User: The target is bacterial ribosome-binding factor A.

Target sequence: MLDYKRTDRIGALMQREISDILQRQIKDPRVGFCTVTHVEVSNDLRHAKVRVSIMGDENQRQNSMAGLKNAAGFIRREIGQRLSLRYTPEIRFIRDKSVDYILTVDKLLKEIETEYGKGARVKKLY

Starting antibody Fv, with heavy (HC) and light (LC) chains each numbered sequentially: VH: EVQLQQFGAELVKPGASVKISCKASGYTFTKYFMDWVKQSHGKSLEWIGDIWVVTDSTVYNQKFKGKATLTVDKSSSTAYMELRSLTSEDTAIYYCARVYNMWFNHWGQGTSVTVSS VL: DIVMTQSPSSLSVSAGEKVTMSCKSSQSLLSPDKKNNFLAWYQQKPGQPPKLLISGASTRASGVPDRFTGSGSGTDFTLTISSVQAEDLAVYYCQNSRRSPYTFGAGTKLELK

Backbone model:
């Protein structure tokens, strides 16, 4: 059983390197502005969930997700070489919707301020 | 339009430190790496390092570890590089550059640092 | 570190001549899927920051005239200017974009006779 700290460190290293690959080495024009927000590596080190925040409308988001899916094999091979891993986790991209959630909460807070006036205090419930 | 604004020149004494800035505009600052490049007079370009703005994660060229420190202020969309223990070998033009679509396609105009002996 | 070696260090040519310049890397810049070379060429005119000229070893950046041609793969790369113009007087740098440190060559200076 792997140390919890070890999988966290591998995840952080992969987040850094995947972000670099997306910025410097992805040629697919479908892949728009993406931010890697988190990488979760399974305890057996065989799988990695890569959470991405994607700018744009829903069509642009769908195109970016398709491009990332097609690039996953390339990114996995590049990661293995960069990190000198004996076995590189399989990579799956998952859309991180937390940015959209934050925007929804911001809208609710603005509606409360408008209805009850400036200075109403509504703490974020998440 | 993407712009990376750097300011002109710094004249500093040996042994001192200098902190130079790069103000970004025209894009979402937190979505991109910021890279720094040194150019000594009449010489080649040297990659100093980069910073992943979202996480403040830095990677340095080994040659510049202990010399350069890269930071960002996300609220002002400004990247910084501090150079310490300056010697005449640090006299150079220092560029910030943003990576987009594979390459360094946006560069600041550079800050000239002169270390007087 | 990937060492980038450019040759020659300078070229002196007449306007309209064809020039070639070499960039060699100490390690392959070819992608693991063998579809891409992570090599860039930059042009730097006096008093200016570098400007991206060629990406992916062979793809011209926006606004770059078609007289500039990048070629090569793996460890050996060439920049060719088919008919040199006065405005092409600059130093040309190649760069590794495969792995950090993202190293540059020493440059090839192009001058007119």
């Amino acid at each position: 059983m792997l140390d919890y700290k070890r999988t966290d460190r591998i995840g952080a290293l992969m987040q850094r390197e995947i972000s670099d690959i997306l910025q410097r080495q992805i040629k697919d024009p479908r892949v728009g502005f993406c931010t890697v927000t988190h990488v979760e590596v399974s305890n057996d080190l065989r799988h990695a969930k890569v959470r991405v925040s994607i700018m744009g409308d829903e069509n642009q988001r769908q195109n970016s997700m398709a491009g990332l899916k097609n690039a996953a094999g390339f990114i996995r091979r590049e990661i293995g070489q960069r990190l000198s891993l004996r076995y590189t986790p399989e990579i799956r991209f998952i859309r991180d919707k937390s940015v959209d959630y934050i925007l929804t909460v911001d809208k609710l807070l603005k509606e409360i301020e408008t209805e009850y006036g400036k200075g109403a205090r509504v703490k974020k419930l998440y | 339009e993407v712009q990376l604004q750097q300011f002109g020149a710094e004249l500093v004494k040996p042994g001192a430190s200098v902190k130079i800035s790069c103000k970004a505009s025209g894009y979402t600052f937190t979505k991109y790496f910021m890279d720094w490049v040194k150019q000594s007079h009449g010489k080649s370009l040297e990659w100093i390092g980069d910073i992943w703005v979202v996480t403040d994660s830095t990677v340095y060229n080994q040659k510049f570890k202990g010399k350069a420190t890269l930071t960002v202020d996300k609220s002002s969309s400004t990247a910084y590089m501090e150079l310490r223990s300056l010697t005449s070998e640090d006299t150079a033009i220092y560029y910030c550059a943003r990576v987009y679509n594979m390459w360094f396609n946006h560069w600041g105009q550079g800050t000239s640092v002169t270390v007087s002996s | 570190d990937i060492v980038m070696t450019q040759s020659p260090s300078s070229l002196s040519v007449s306007a309209g001549e064809k020039v070639t310049m070499s960039c060699k890397s100490s390690q392959s810049l070819l992608s693991p899927d063998k579809k891409n070379n992570f090599l860039a060429w930059y042009q730097q005119k006096p008093g200016q920051p570098p400007k991206l000229l060629i990406s992916g070893a062979s793809t011209r950046a926006s606004g770059v005239p078609d007289r500039f041609t990048g070629s090569g793969s793996g460890t050996d790369f060439t920049l060719t200017i088919s008919s040199v113009q006065a405005e092409d007087l600059a130093v040309y740098y190649c760069q590794n974009s495969r792995r950090s440190p993202y190293t540059f060559g020493a440059g090839t200076k192009l001058e007119l006779k």

All structures and binding effects discussed here are computed, and none has been measured.

The first design is HC Tyr32Leu/LC Pro32Ser. The tyrosine rests against target Phe33, and the proline against target Phe74, Arg77 and Glu78. Are these mutations likely to reinforce the interaction?

Expert: Yes, it is likely reinforced, and this becomes the baseline. HC Leu32 lies against target Gln23, while LC Ser32 hydrogen-bonds to target Glu78 through both backbone and side chain. Proline can donate neither bond, which may explain the gain, though the two mutations' effects cannot be separated.

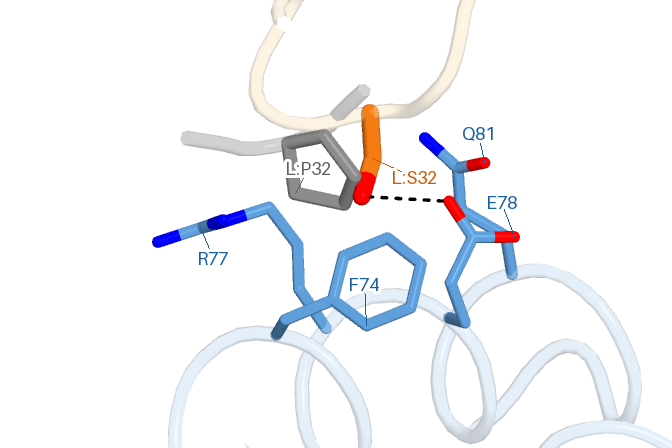
LC Pro32Ser near target Phe74, Arg77, Glu78 and Gln81, with the old side chain gray, the new one orange and target residues blue. These views use one predicted model apiece and draw its polar contacts as dashes; the text counts only contacts that most of the models share.

User: HC Tyr100 touches target Gly32 and Phe33, bonding to the latter's backbone. Is binding preserved with HC Tyr100Gln?

Expert: Yes, predicted binding is essentially preserved, and the baseline stays. Glutamine gives up the ring contacts but hydrogen-bonds to the backbone of target Gly32, which may compensate.

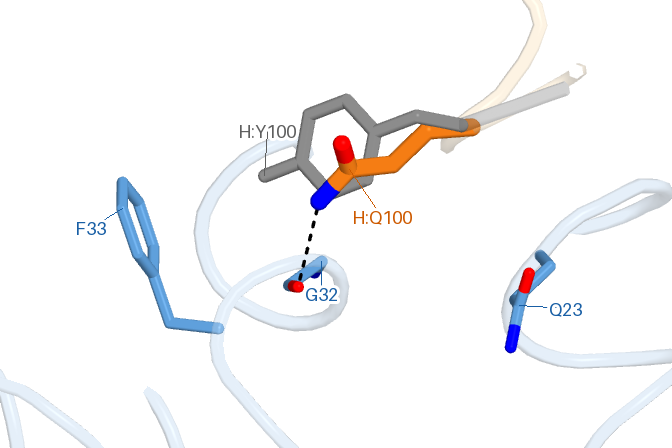
HC Tyr100Gln with target Gln23, Gly32 and Phe33.

User: HC Thr28 grazes target Met55, HC Ser57 touches and hydrogen-bonds to target Arg16, and LC Thr59 brushes target Lys27. Does binding survive HC Thr28Trp/HC Ser57Pro/LC Thr59Ser intact?

Expert: No, it is predicted to weaken, so the baseline stands. The complex cannot be modelled reliably, leaving the new contacts unknown. Proline removes a hydroxyl and constrains the backbone, while tryptophan adds bulk; either could be responsible.

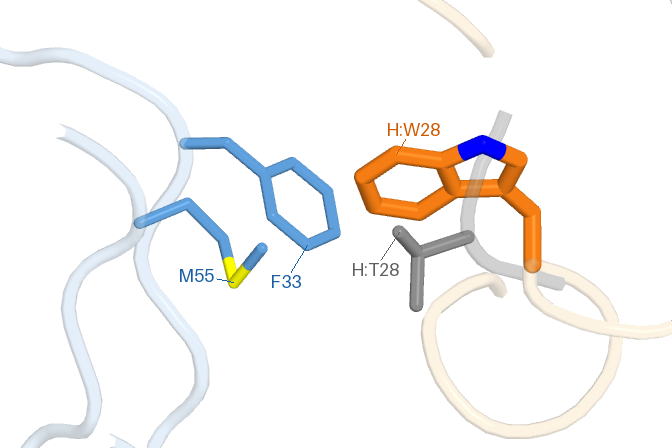
HC Thr28Trp with target Phe33 and Met55.

User: HC Lys31 touches target Met55, and its backbone bonds to target Gln23. True or false: HC Lys31Tyr changes binding very little.

Expert: False; predicted binding improves, making this the baseline. Tyrosine keeps the backbone bond, hydrogen-bonds to target Ser53 and settles against target Phe33, Cys34, Thr35, Ile54, Met55 and Leu103. A broad ring probably covers this largely nonpolar strand surface better than a flexible, charged chain. HC Trp52 also gains a hydrogen bond to target Thr35.

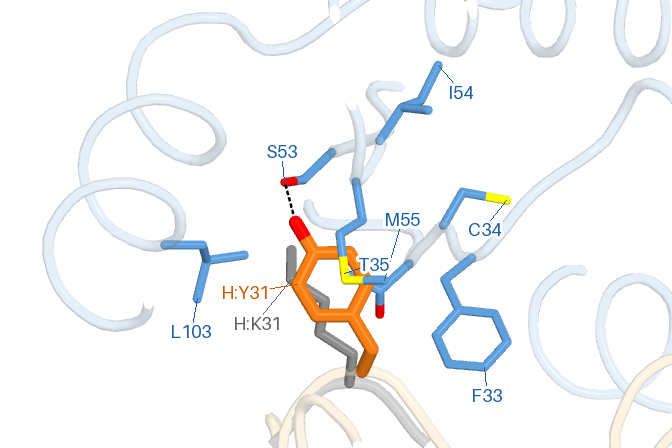
HC Lys31Tyr among target Phe33, Cys34, Thr35, Ser53, Ile54, Met55 and Leu103.

User: HC Asp35 forms a salt bridge with target Arg24, and LC Phe38 meets target Gln25 and Phe74. LC Arg99 bonds to target Gln81 beside the like-charged target Arg82. Is HC Asp35Phe/LC Phe38Met/LC Arg99His a tighter or looser binder?

Expert: Much looser, by prediction, and it is set aside. HC Phe35 only skims target Arg24, LC Met38 loses target Phe74, and LC His99 makes no lasting contact. LC Arg98 also loses its backbone bond to target Gln25. Depriving target Arg24 of an acidic partner is a plausible cause, among several simultaneous losses.

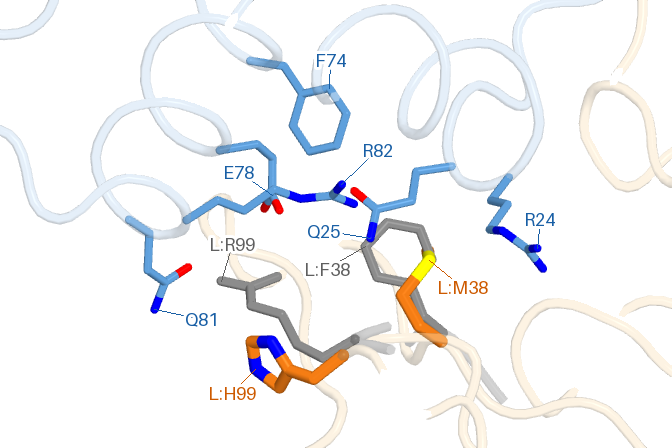
LC Phe38Met/LC Arg99His with target Arg24, Gln25, Phe74, Glu78, Gln81 and Arg82.

User: HC Phe33 lies along target Arg16, Ser19, Asp20 and Gln23. LC Arg98 pairs with target Glu78 and bonds to target Gln25 and Gln81, while LC Phe38 meets target Gln25 and Phe74. Is HC Phe33Asn/LC Phe38Leu/LC Arg98Asn likely to reinforce the interaction?

Expert: No, it is likely to be severely undermined, and the baseline holds. No dependable binding arrangement emerges. Removing two rings and a salt-bridging charge probably strips support from both target helices, but no single mutation can be blamed.

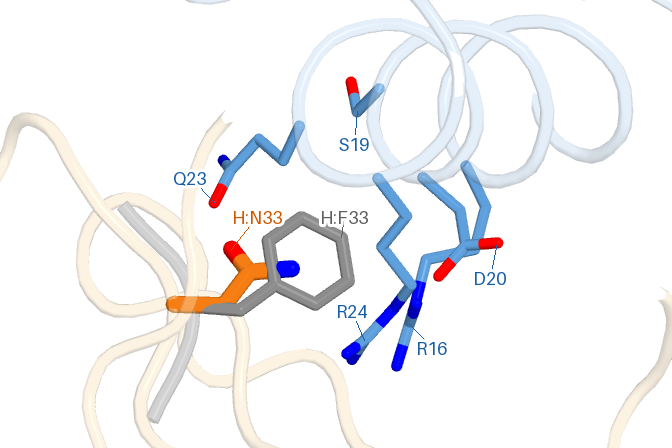
HC Phe33Asn, overlaid on the earlier design's pose, with target Arg16, Ser19, Asp20, Gln23 and Arg24.

User: LC Ser97 bonds through its backbone to target Gln25. Is binding preserved with LC Ser97Asn?

Expert: Yes, it is essentially preserved in the prediction, so the baseline is unchanged. Asparagine makes the same bond, which presumably depends little on the side chain. HC Trp103 loses contact with target Lys27 at no evident cost.

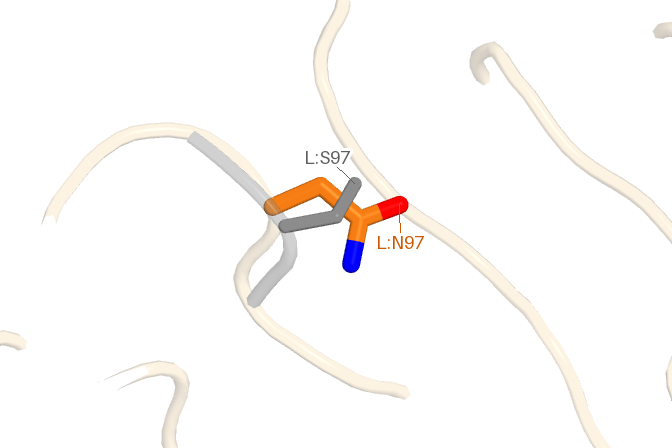
LC Ser97Asn, with no target residue close enough to be drawn.

User: HC Thr55 has no persistent contact with the target. Does binding survive HC Thr55His intact?

Expert: Yes, and it is predicted to improve, giving a new baseline. Histidine hydrogen-bonds to the backbone of target Val36 and leans on target Thr37, apparently reaching a strand that threonine is too short to engage. HC Val54 also meets target Thr35, and HC Tyr100 bonds to the backbone of target Cys34.

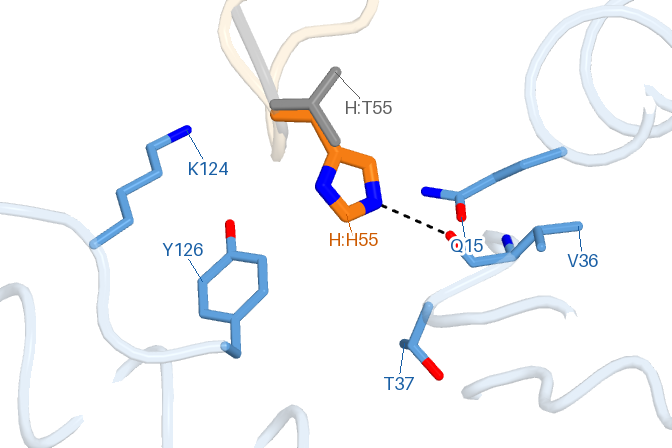
HC Thr55His, with the old binder overlaid on the new pose, near target Gln15, Val36 and Thr37.

User: HC Phe33 still lines the helix from target Arg16 to Gln23, and LC Asp33 lightly touches target Phe74 and Arg77. True or false: HC Phe33Tyr/LC Asp33Tyr changes binding very little.

Expert: False; predicted binding deteriorates sharply, and the baseline remains. HC Tyr33 adds hydrogen bonds to target Arg16 and Ser19, and LC Tyr33 covers target Gly73, Phe74 and Arg77. Meanwhile, HC Val54 and HC Tyr100 lose the contacts they just gained. The extra bulk might shift the fit, but the contacts do not readily explain so large a drop.

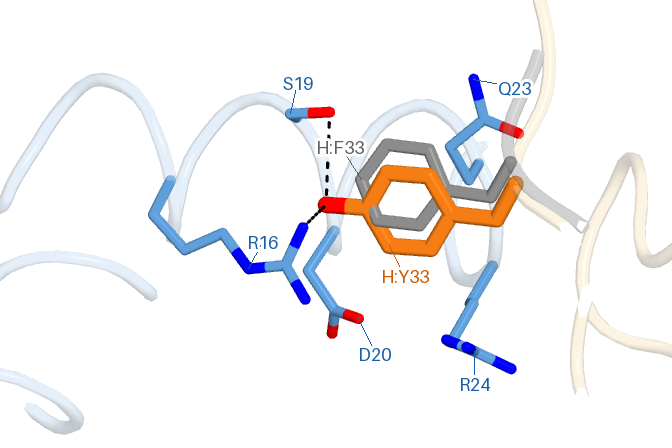
HC Phe33Tyr with target Arg16, Ser19, Asp20, Gln23 and Arg24.

User: HC Trp52 touches target Gln15, Arg16, Ser19 and Val36 and bonds to target Thr35. HC Tyr100 spans target Gln23, Gly32, Phe33 and Cys34, and LC Asn36 grazes target Lys27. Is HC Trp52Met/HC Tyr100Gln/LC Asn36Thr tighter or looser?

Expert: Neither; predicted affinity roughly matches the baseline, which stays. HC Met52 keeps only target Arg16, HC Gln100 keeps only target Phe33, and LC Thr36 remains marginal. Both rings seem replaceable despite their extensive contacts.

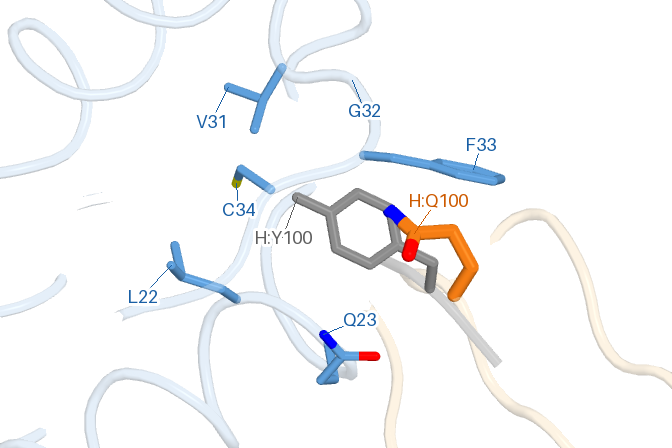
HC Tyr100Gln with target Leu22, Gln23, Val31, Gly32, Phe33 and Cys34.

User: HC Trp103 touches target Lys27 and Pro29, bonding to the former's backbone. HC Trp52 and LC Ser97 keep the contacts already described. Is HC Trp52Met/HC Trp103Arg/LC Ser97Lys likely to reinforce the interaction?

Expert: Yes, it is likely reinforced, and this becomes the baseline. HC Met52 rests against target Arg16 and Ser19, and HC Arg103 only skirts the target loop. LC Lys97 keeps the backbone bond but brings a like charge near target Arg24. These contacts do not explain the gain, although HC His55 now bonds to target Gln15, which may help.

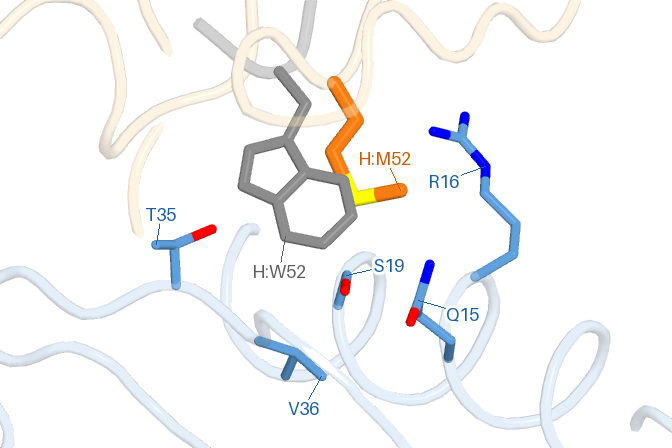
HC Trp52Met with target Gln15, Arg16, Ser19, Thr35 and Val36.

User: HC Met102 lies across target Gln25, Ile26 and Lys27. Is binding preserved with HC Met102Val?

Expert: Yes, computed binding is essentially preserved, and the baseline is kept. The shorter valine makes no consistent contact, while LC Ser32 gains a bond to target Gln81. Either that compensates, or the methionine contributes little.

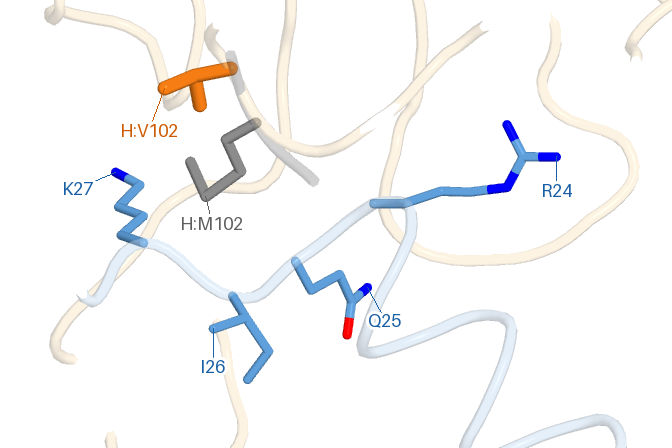
HC Met102Val with target Arg24, Gln25, Ile26 and Lys27.

User: HC Val54 sits against target Thr35. Does binding survive HC Val54Thr intact?

Expert: Yes, it is predicted to stay intact, with no change of baseline. The similarly shaped threonine keeps the contact and adds a hydrogen bond, while HC Met52 loses target Arg16. The new bond may merely replace one made with water.

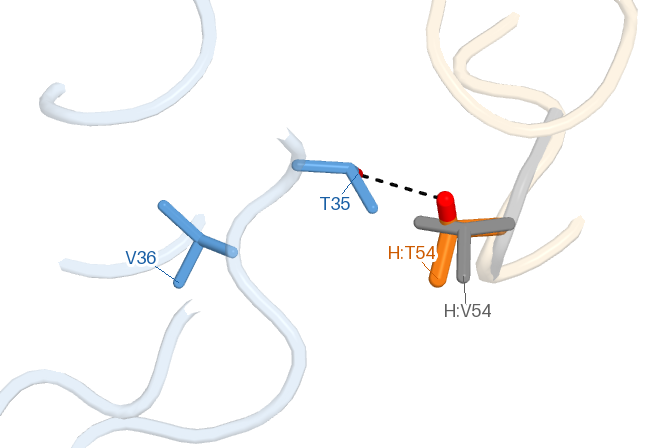
HC Val54Thr with target Thr35 and Val36.

User: HC His55 engages target Gln15, Val36 and Thr37. HC Tyr100 bonds to the backbone of target Gly32 and Cys34, and LC Asn36 now bonds to target Lys27. True or false: HC His55Ser/HC Tyr100Arg/LC Asn36Trp changes binding very little.

Expert: False; modelled binding deteriorates, so the baseline stands. HC Ser55 just brushes target Gln15, HC Arg100 touches only target Gln23, and LC Trp36 meets target Lys27 without bonding. Given histidine's earlier benefit, its removal is a reasonable suspect, though the other mutations may contribute.

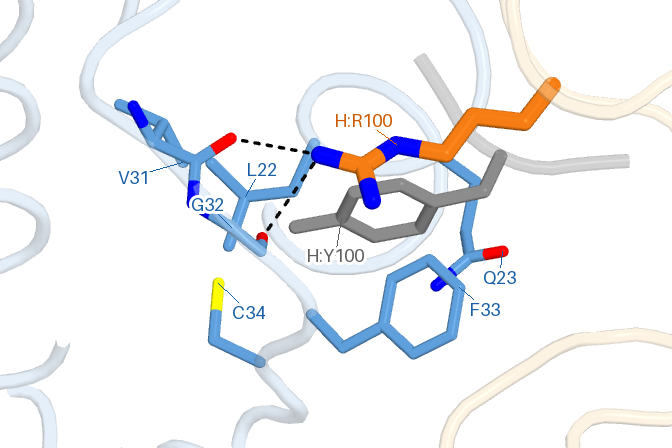
HC Tyr100Arg with target Leu22, Gln23, Val31, Gly32, Phe33 and Cys34.

User: Which design is best overall, and what does this target want?

Expert: The best carries HC Lys31Tyr/Tyr32Leu/Trp52Met/Thr55His/Trp103Arg and LC Pro32Ser/Ser97Lys. It is predicted to bind far better than the start, with a confidently modelled interface.

Final sequence: VH: EVQLQQFGAELVKPGASVKISCKASGYTFTYLFMDWVKQSHGKSLEWIGDIMVVHDSTVYNQKFKGKATLTVDKSSSTAYMELRSLTSEDTAIYYCARVYNMRFNHWGQGTSVTVSS VL: DIVMTQSPSSLSVSAGEKVTMSCKSSQSLLSSDKKNNFLAWYQQKPGQPPKLLISGASTRASGVPDRFTGSGSGTDFTLTISSVQAEDLAVYYCQNKRRSPYTFGAGTKLELK

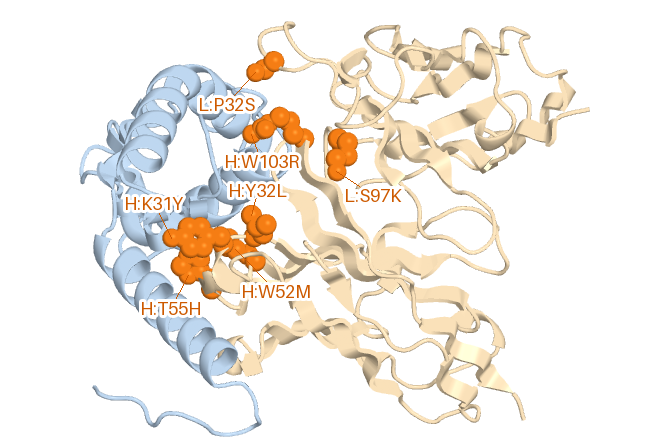
The final complex, with the target pale blue, the binder pale orange and side chains that differ from the start as orange spheres.

The predictions most clearly favor tyrosine at HC 31, covering the target's strand surface, and histidine at HC 55, reaching the backbone of target Val36. Each helps as a lone mutation. With less certainty, they favor a small hydrogen-bond donor at LC 32 facing target Glu78.

They also favor retaining HC Phe33 against the helix bearing target Ser19, HC Asp35 opposite target Arg24, LC Phe38 beside target Phe74, and LC Arg98 paired with target Glu78. Every design altering these fares far worse in prediction, though always with several mutations at once. HC 52, 54, 100 and 102 and LC 97 tolerate some substitution.

The predictions argue against breaking those salt bridges, shrinking those rings, or adding bulk at HC 33 and LC 33 together, even when doing so creates new contacts.